Nanobody substitutions against an Mrr domain protein

A surface that mixes hydrocarbon side chains with polar and charged ones poses a double problem: a binder must cover the greasy parts while finding partners for any polar groups it shields from water. Such a site, formed from helices, strand and loops, lies on this target, a type IV restriction endonuclease Mrr domain-containing protein from Methanosarcinales.

Target sequence: MYNTKLEKYLKDNIEFDLVGTDDNTAYIFEIKWRNKKTSYKDINNLVQKISNSEFRTQKKRVIFISKSGYTQSALESAGQHEVELLNRHMKKVTIQDS

Starting nanobody (VHH): QVQLVESGGSLVQPGGSLRLSCAASGRISSNYEMGWFRQAPGKEREFVAAISLFVNTTNYADSAKGRFTLSRDNTKNTVYLQMNSLKPDDTAVYYCAAWRLLTSSLSPEDADYWGQGTQVTVSS

Computed backbone of the complex, before any changes:
């Protein structure tokens, strides 16, 4: 459970669904609430957005939330990049859960 | 197990140019960045430039923007720092480094690998 205010973020044409700060750590969320599994392309797009954003120079946790789960390649990409994955019930998803 | 080796440091006059190279002795995962920090005498090591191995995007410290260009040879584990319009304030030991893209804040403490450094001196 996160103890910070989460707000939609838009700056310099970069958008994140929710961002908050707690103890100098930025918490950055991307949410896909649709009937399609989240793919590696969705994960890679989030990584690219962060690398081009002000959060590049900040301590951060990067979290993806997907209603319909993740493809195997999305699980692999997230593990490689250390993106945290949550399901529709806000529980962590690991490569073993696919 | 990755070793980073810098080369190209030299003495140059103000306004001059240098190109630094950093070769990695092994494969670096695409979730890493490679780049440069520098340390002037009596100062802390500071970020200069980074390139993402994932998408080849670059990031520069304010002091480097417009004068320095970081590039990567796609066929080698090598990055280059082209330094133009050099100033005495650029005098420092330049260190190649590699770090994980999402878990780093571009602080020296976050680097997983360091080179030994190459001296750049800008003096009349």
């Amino acid at each position: 459970m996160y103890n910070t205010k989460l707000e939609k973020y838009l700056k310099d044409n970069i958008e994140f669904d929710l961002v908050g700060t707690d103890d100098n750590t930025a918490y950055i969320f991307e949410i896909k609430w649709r009937n399609k599994k989240t793919s590696y392309k969705d994960i890679n797009n989030l990584v690219q957005k962060i690398s081009n954003s002000e959060f590049r120079t900040q301590k951060k946790r990067v979290i993806f939330i997907s209603k319909s789960g993740y493809t195997q390649s999305a699980l692999e990409s997230a593990g490689q990049h250390e993106v945290e994955l949550l399901n529709r019930h806000m529980k962590k998803v690991t490569i073993q859960d696919s | 197990q990755v070793q980073l080796v810098e080369s190209g440091g030299s003495l140059v006059q103000p306004g001059g140019s240098l190109r630094l190279s950093c070769a990695a002795s092994g494969r670096i995962s695409s979730n890493y960045e490679m780049g440069w920090f520098r340390q002037a005498p009596g100062k802390e090591r500071e970020f200069v430039a980074a390139i993402s191995l994932f998408v080849n995007t670059t990031n520069y410290a304010d002091s480097a923007k417009g004068r320095f260009t970081l590039s990567r040879d796609n066929t080698k584990n090598t990055v280059y720092l082209q330094m133009n319009s050099l100033k005495p304030d650029d005098t420092a030991v330049y260190y190649c480094a590699a770090w994980r893209l999402l878990t780093s804040s571009l602080s020296p403490e976050d680097a997983d690998y360091w080179g030994q450094g190459t001296q750049v001196t800008v003096s009349s």

Every verdict on binding here, like every structure, comes from prediction rather than measurement. Each variant is compared with its parent, the best design so far. Numbering is sequential along each chain, and residues belong to the binder unless identified as the target's.

How does R100T, in CDR3, compare with the starting design?

Result: It ranks worse. R100 forms a salt bridge with target E82, which short, neutral threonine cannot reproduce. The variant has no reliable pose, so the lost charge pairing is an inferred cause.

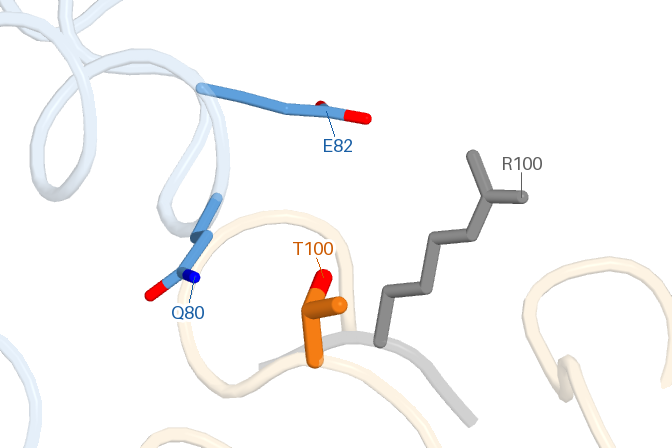
R100T is shown with the old side chain gray, the new one orange, and target Q80 and E82 blue. Dashes in these pictures mark polar contacts in a single prediction; a bond that most other predictions lack is treated as absent in the text.

What happens with F54G in CDR2 plus L101A in CDR3?

Result: The pair ranks worse. In the parent, F54 rests against target N44, V47 and H81, and L101 against target S51. Both substitutions remove packing surface, but the variant cannot be placed confidently and neither can be blamed alone.

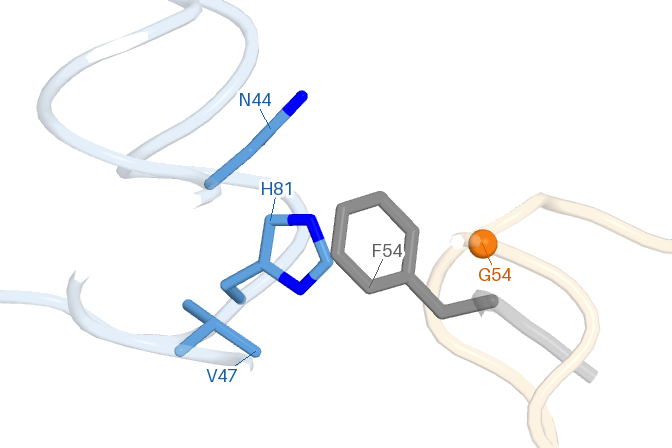
F54G is shown with target N44, V47 and H81.

How does F54D fare alongside R100N?

Result: This variant also ranks worse. Aspartate puts a charge where the ring covers target V47, while asparagine gives up the salt bridge to target E82. Either could matter, and no dependable pose emerges.

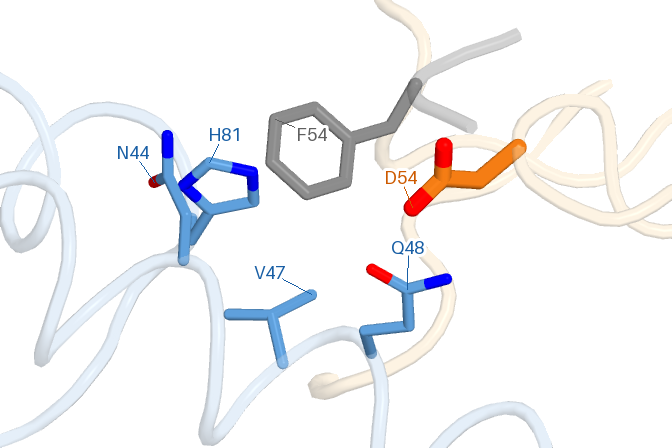
F54D appears beside target N44, V47, Q48 and H81.

What does S30W do in CDR1?

Result: The ranking worsens. S30 hydrogen-bonds to target Q80, and the much larger tryptophan may not fit that polar contact. The variant's placement is uncertain.

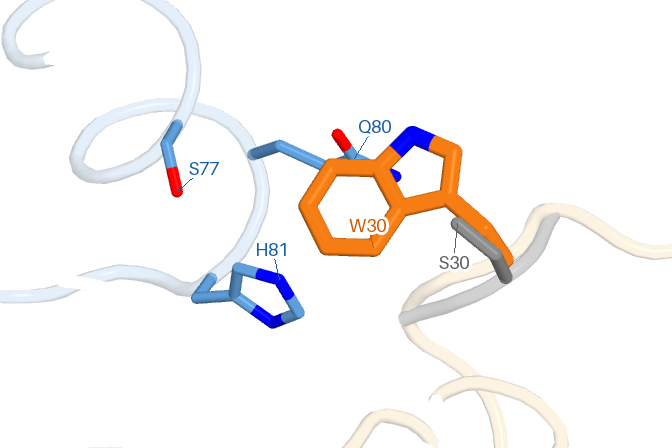
S30W is laid onto the parent's pose near target S77, Q80 and H81.

Where does L102I, in CDR3, rank?

Result: It ranks better and becomes the parent. L102 packs against target V47, I50, V62 and H81, a largely hydrophobic patch. I102 keeps all but target V47, and its backbone hydrogen-bonds to target K60. Branching closer to the backbone may seat the loop more favorably while preserving its nonpolar character.

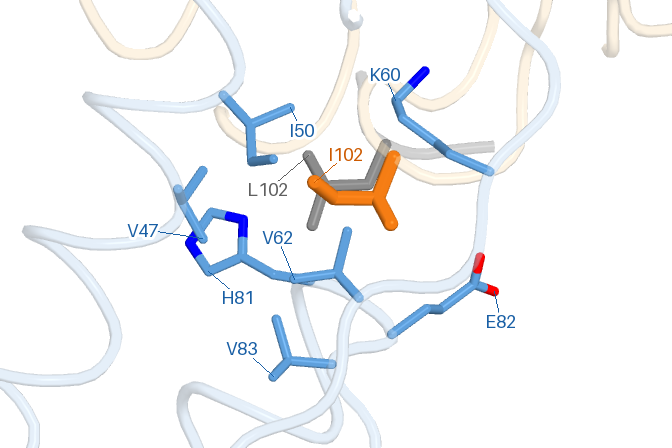
L102I is shown among target V47, I50, K60, V62 and H81.

What follows from T57N in CDR2?

Result: The variant ranks far better and is carried forward. Binder T57 hydrogen-bonds to target R56 through both side chain and backbone. N57 keeps the backbone bond and now bonds to target S51 and N52, including the backbone of that serine. The longer amide, both donor and acceptor, seems well matched to this polar helical stretch. Elsewhere, the L101 backbone gains a hydrogen bond to target K60.

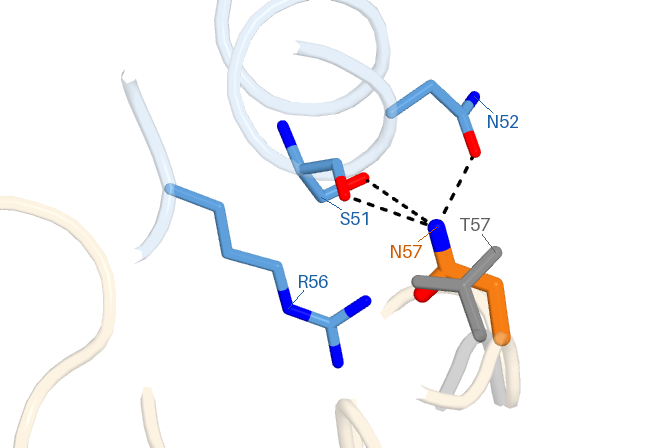
T57N appears with target S51, N52 and R56.

How does I102Y, in CDR3, compare?

Result: It ranks far worse. I102 lies against target I50, V62 and H81, with a backbone bond to target K60. Tyrosine yields no trustworthy pose; its ring is probably too bulky for a patch that accepts leucine and isoleucine.

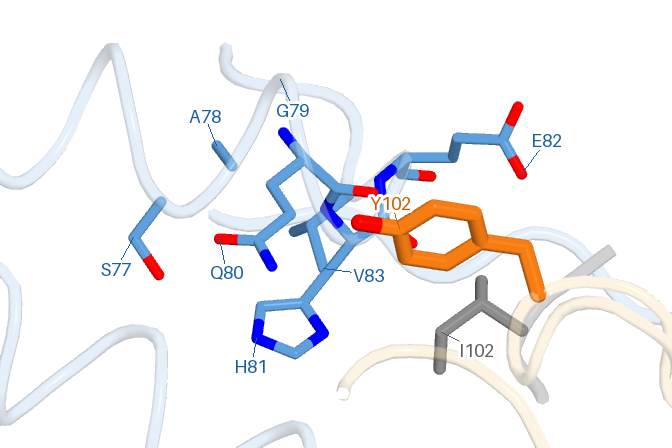
I102Y is overlaid on the parent's pose near target Q80, H81, E82 and V83.

What is the effect of L101E with S105R, both in CDR3?

Result: Together they rank far worse. L101 meets target S51 and bonds through its backbone to target K60, while S105 sits against target Q58 and K59. Glutamate may spoil the packing, or arginine may be repelled by the target's lysines. Without a credible pose, both remain guesses.

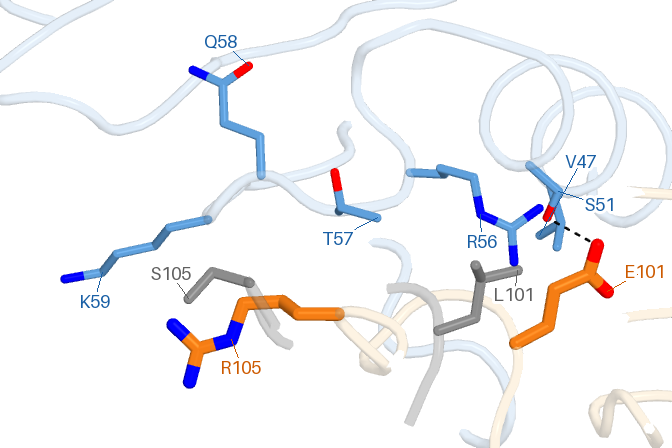
L101E and S105R are shown with target S51, R56, Q58 and K59.

Where does F54N, in CDR2, rank on its own?

Result: Far worse than the parent. The complex cannot be modelled confidently once a small amide replaces the ring lying across target N44, V47 and H81. This variant isolates position 54 and suggests that its broad nonpolar face matters.

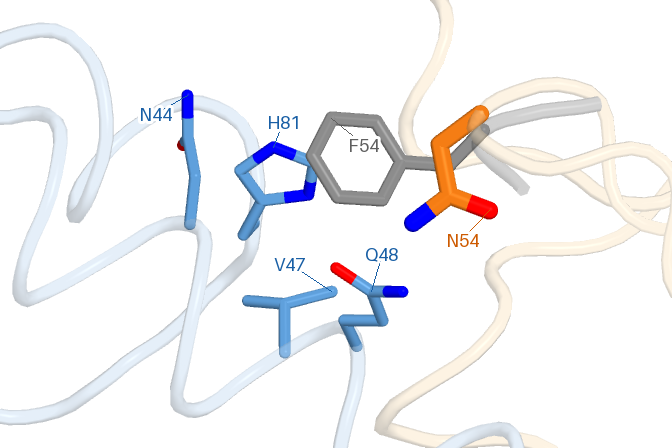
F54N is drawn beside target N44, V47, Q48 and H81.

How do A50L in CDR2 and T103K in CDR3 fare together?

Result: The combination ranks far worse. A50 grazes target R56, and L50 only brushes target R56 and T57. T103 packs against and hydrogen-bonds to target E82, whereas K103 merely skims target K59 and K60, which share its charge. R100 gains packing against target E82, but E33 loses its salt bridge to target R56, and target S51 loses a hydrogen bond from N57 and packing from L101. Either substitution might drive this wider disturbance.

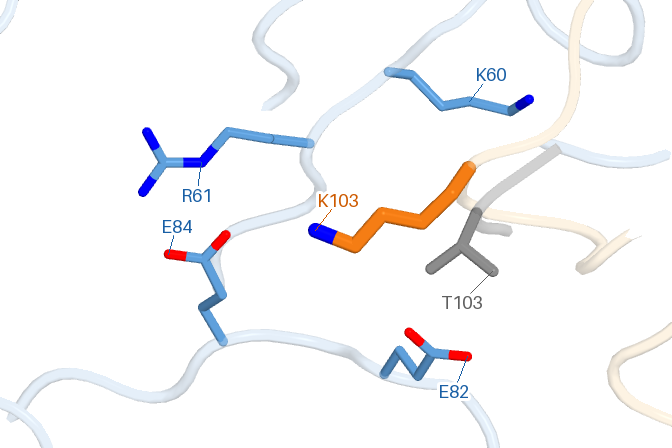
T103K is shown with target K60, R61, E82 and E84.

What about S29G in CDR1 with T103V in CDR3?

Result: This variant ranks better, and both substitutions pass into the parent. G29 lacks the hydrogen bond from S29 to target Q80 and makes no lasting contact. V103 loses threonine's hydrogen bond to target E82 but still packs there, and I102 gains contact with target V47. Improved packing may outweigh the lost bonds, though the credit cannot be divided.

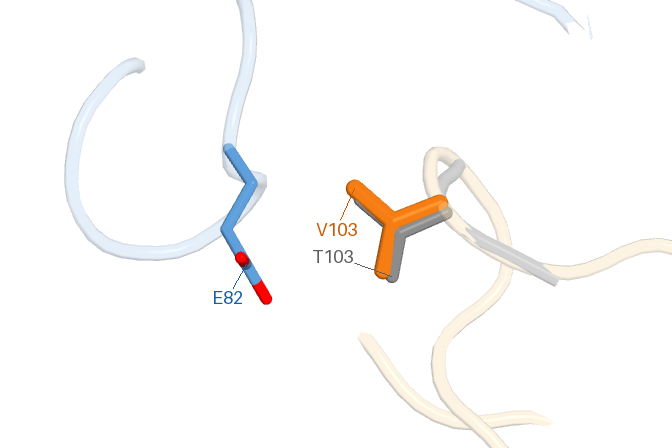
T103V appears next to target E82.

How does the CDR2 pair I51M and F54V compare?

Result: Its ranking is far worse. Neither new residue holds a steady contact, so the faint touch of I51 on target R56 disappears, as does the packing of F54 against target N44, V47 and H81. I102 picks up a backbone bond to target K60. Losing the ring is a plausible cause given F54N, although I51M may contribute.

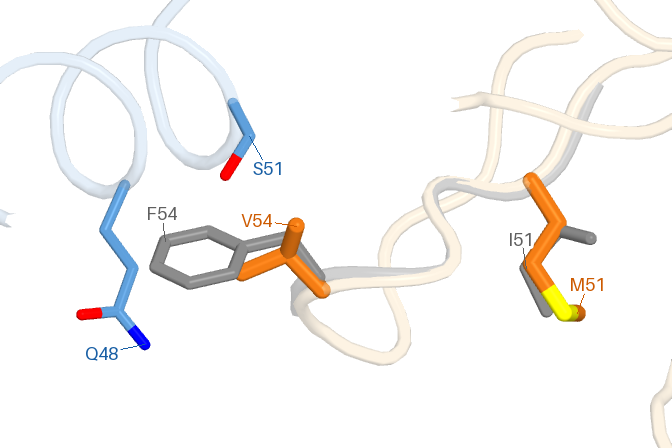
F54V and I51M are shown near target Q48 and S51, with the parent laid onto the variant's pose.

What do A50M and N59W do in CDR2?

Result: They rank worse. M50 packs against target R56, which alanine hardly reaches, and W59 extends the contact of N59 with that arginine to target T57. I102 gains packing with target K60 and E82 and a backbone-to-backbone bond with that lysine, but leaves target V47 and I50, while L101 leaves target S51. The added bulk may draw CDR3 off the hydrophobic patch.

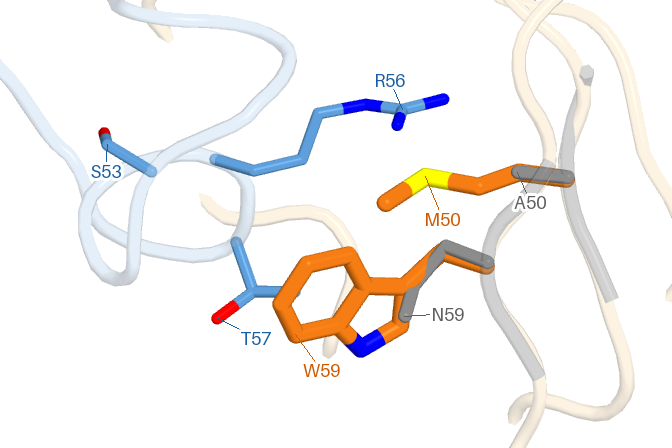
N59W and A50M appear with target S53, R56 and T57.

How does I102Y fare in the present parent?

Result: Again it ranks far worse. Isoleucine here contacts target V47, I50, V62 and H81, and the tyrosine variant has no reliable placement. Having valine next door apparently does not make room for the ring.

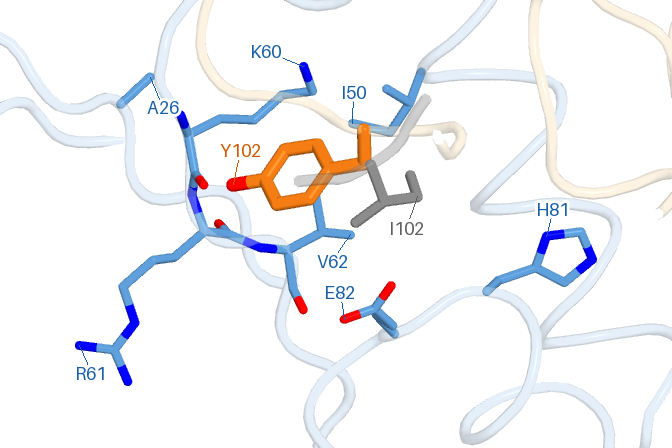
I102Y is laid onto the parent's pose among target I50, K60, V62 and H81.

What comes of F54I in CDR2 with L106Y in CDR3?

Result: The variant ranks far worse. F54 covers target N44, V47 and H81, and L106 leans on target T57; where their replacements sit is uncertain. Hydrophobicity alone may be insufficient at position 54, but the larger tyrosine could also be responsible.

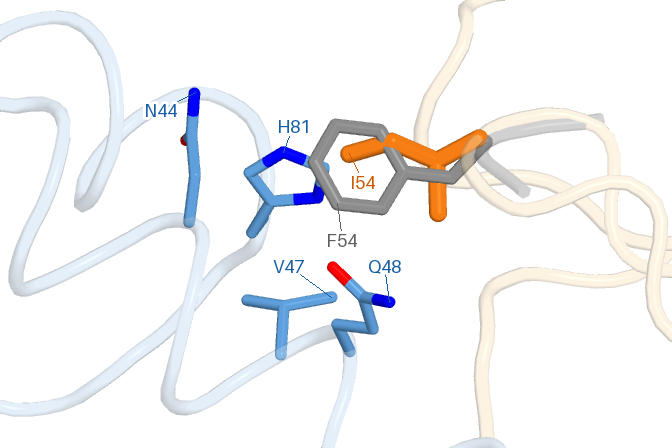
F54I is overlaid on the parent's pose beside target N44, V47, Q48 and H81.

Where does V55Y, in CDR2, rank?

Result: It ranks far worse. V55 packs against target Q48. Y55 keeps that contact, reaches target V47 and hydrogen-bonds to the backbone of target N44, but F54 loses its hold on target V47. The new ring may displace a more useful neighbor.

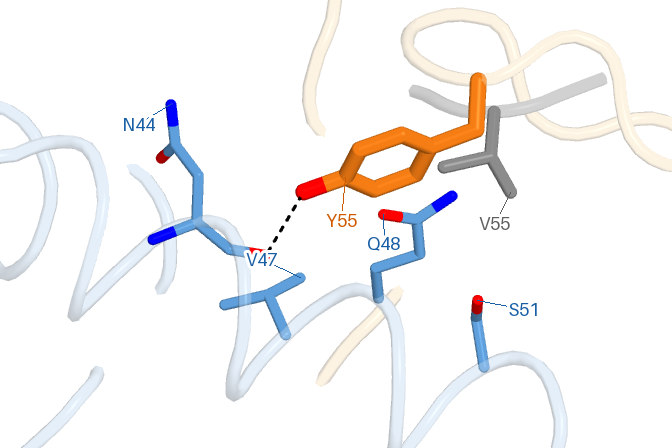
V55Y is shown with target N44, V47, Q48 and S51.

What does S104R do in CDR3?

Result: The ranking is far worse. The S104 backbone hydrogen-bonds to target K60, whereas R104 only grazes target Q58 and K60. A long, positive side chain near lysine may push the loop away, breaking even a backbone bond.

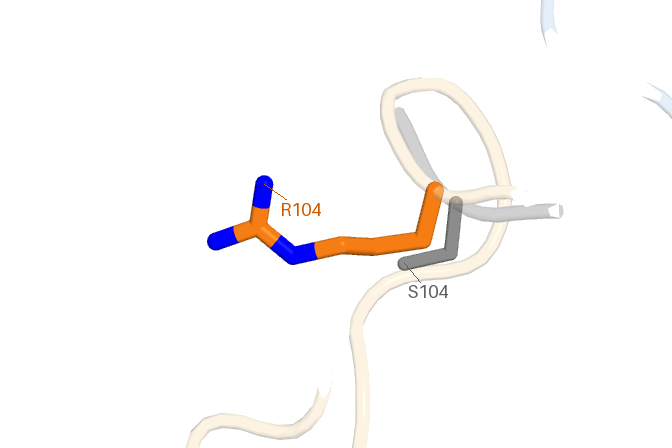
S104R is shown with no target residue close enough to draw.

The best design overall carries S29G, T57N, L102I and T103V. It ranks far better than the start, and its interface is predicted with confidence.

Final sequence: QVQLVESGGSLVQPGGSLRLSCAASGRIGSNYEMGWFRQAPGKEREFVAAISLFVNNTNYADSAKGRFTLSRDNTKNTVYLQMNSLKPDDTAVYYCAAWRLIVSSLSPEDADYWGQGTQVTVSS

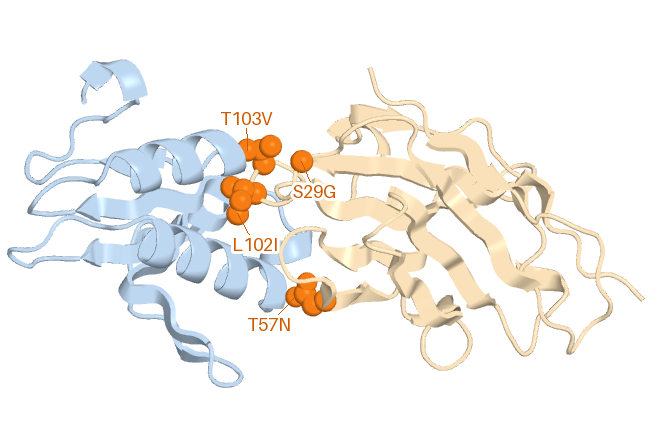
The whole complex shows the target in pale blue and the binder in pale orange, with side chains that differ from the start as orange spheres.

For this target, the predictions favor nonpolar anchors surrounded by polar partners. The anchors are phenylalanine at binder position 54, over target N44, V47 and H81, and isoleucine at 102, against target V47, I50, V62 and H81. Asparagine at 57, bonding to target S51 and N52, gives the clearest single gain. Around them, R100 and E33 pair with target E82 and R56 respectively, S30 and N31 bond to target Q80, and the backbones of L101 and S104 bond to target K60.

The predictions also favor compact residues at 30, 55, 103 and 104. They argue against removing the ring at 54 or the charge at 100, placing tyrosine at 102, or adding positive charge near target K59 and K60. Larger side chains that gain contacts while shifting F54 or I102 off the hydrophobic patch are expected to weaken binding.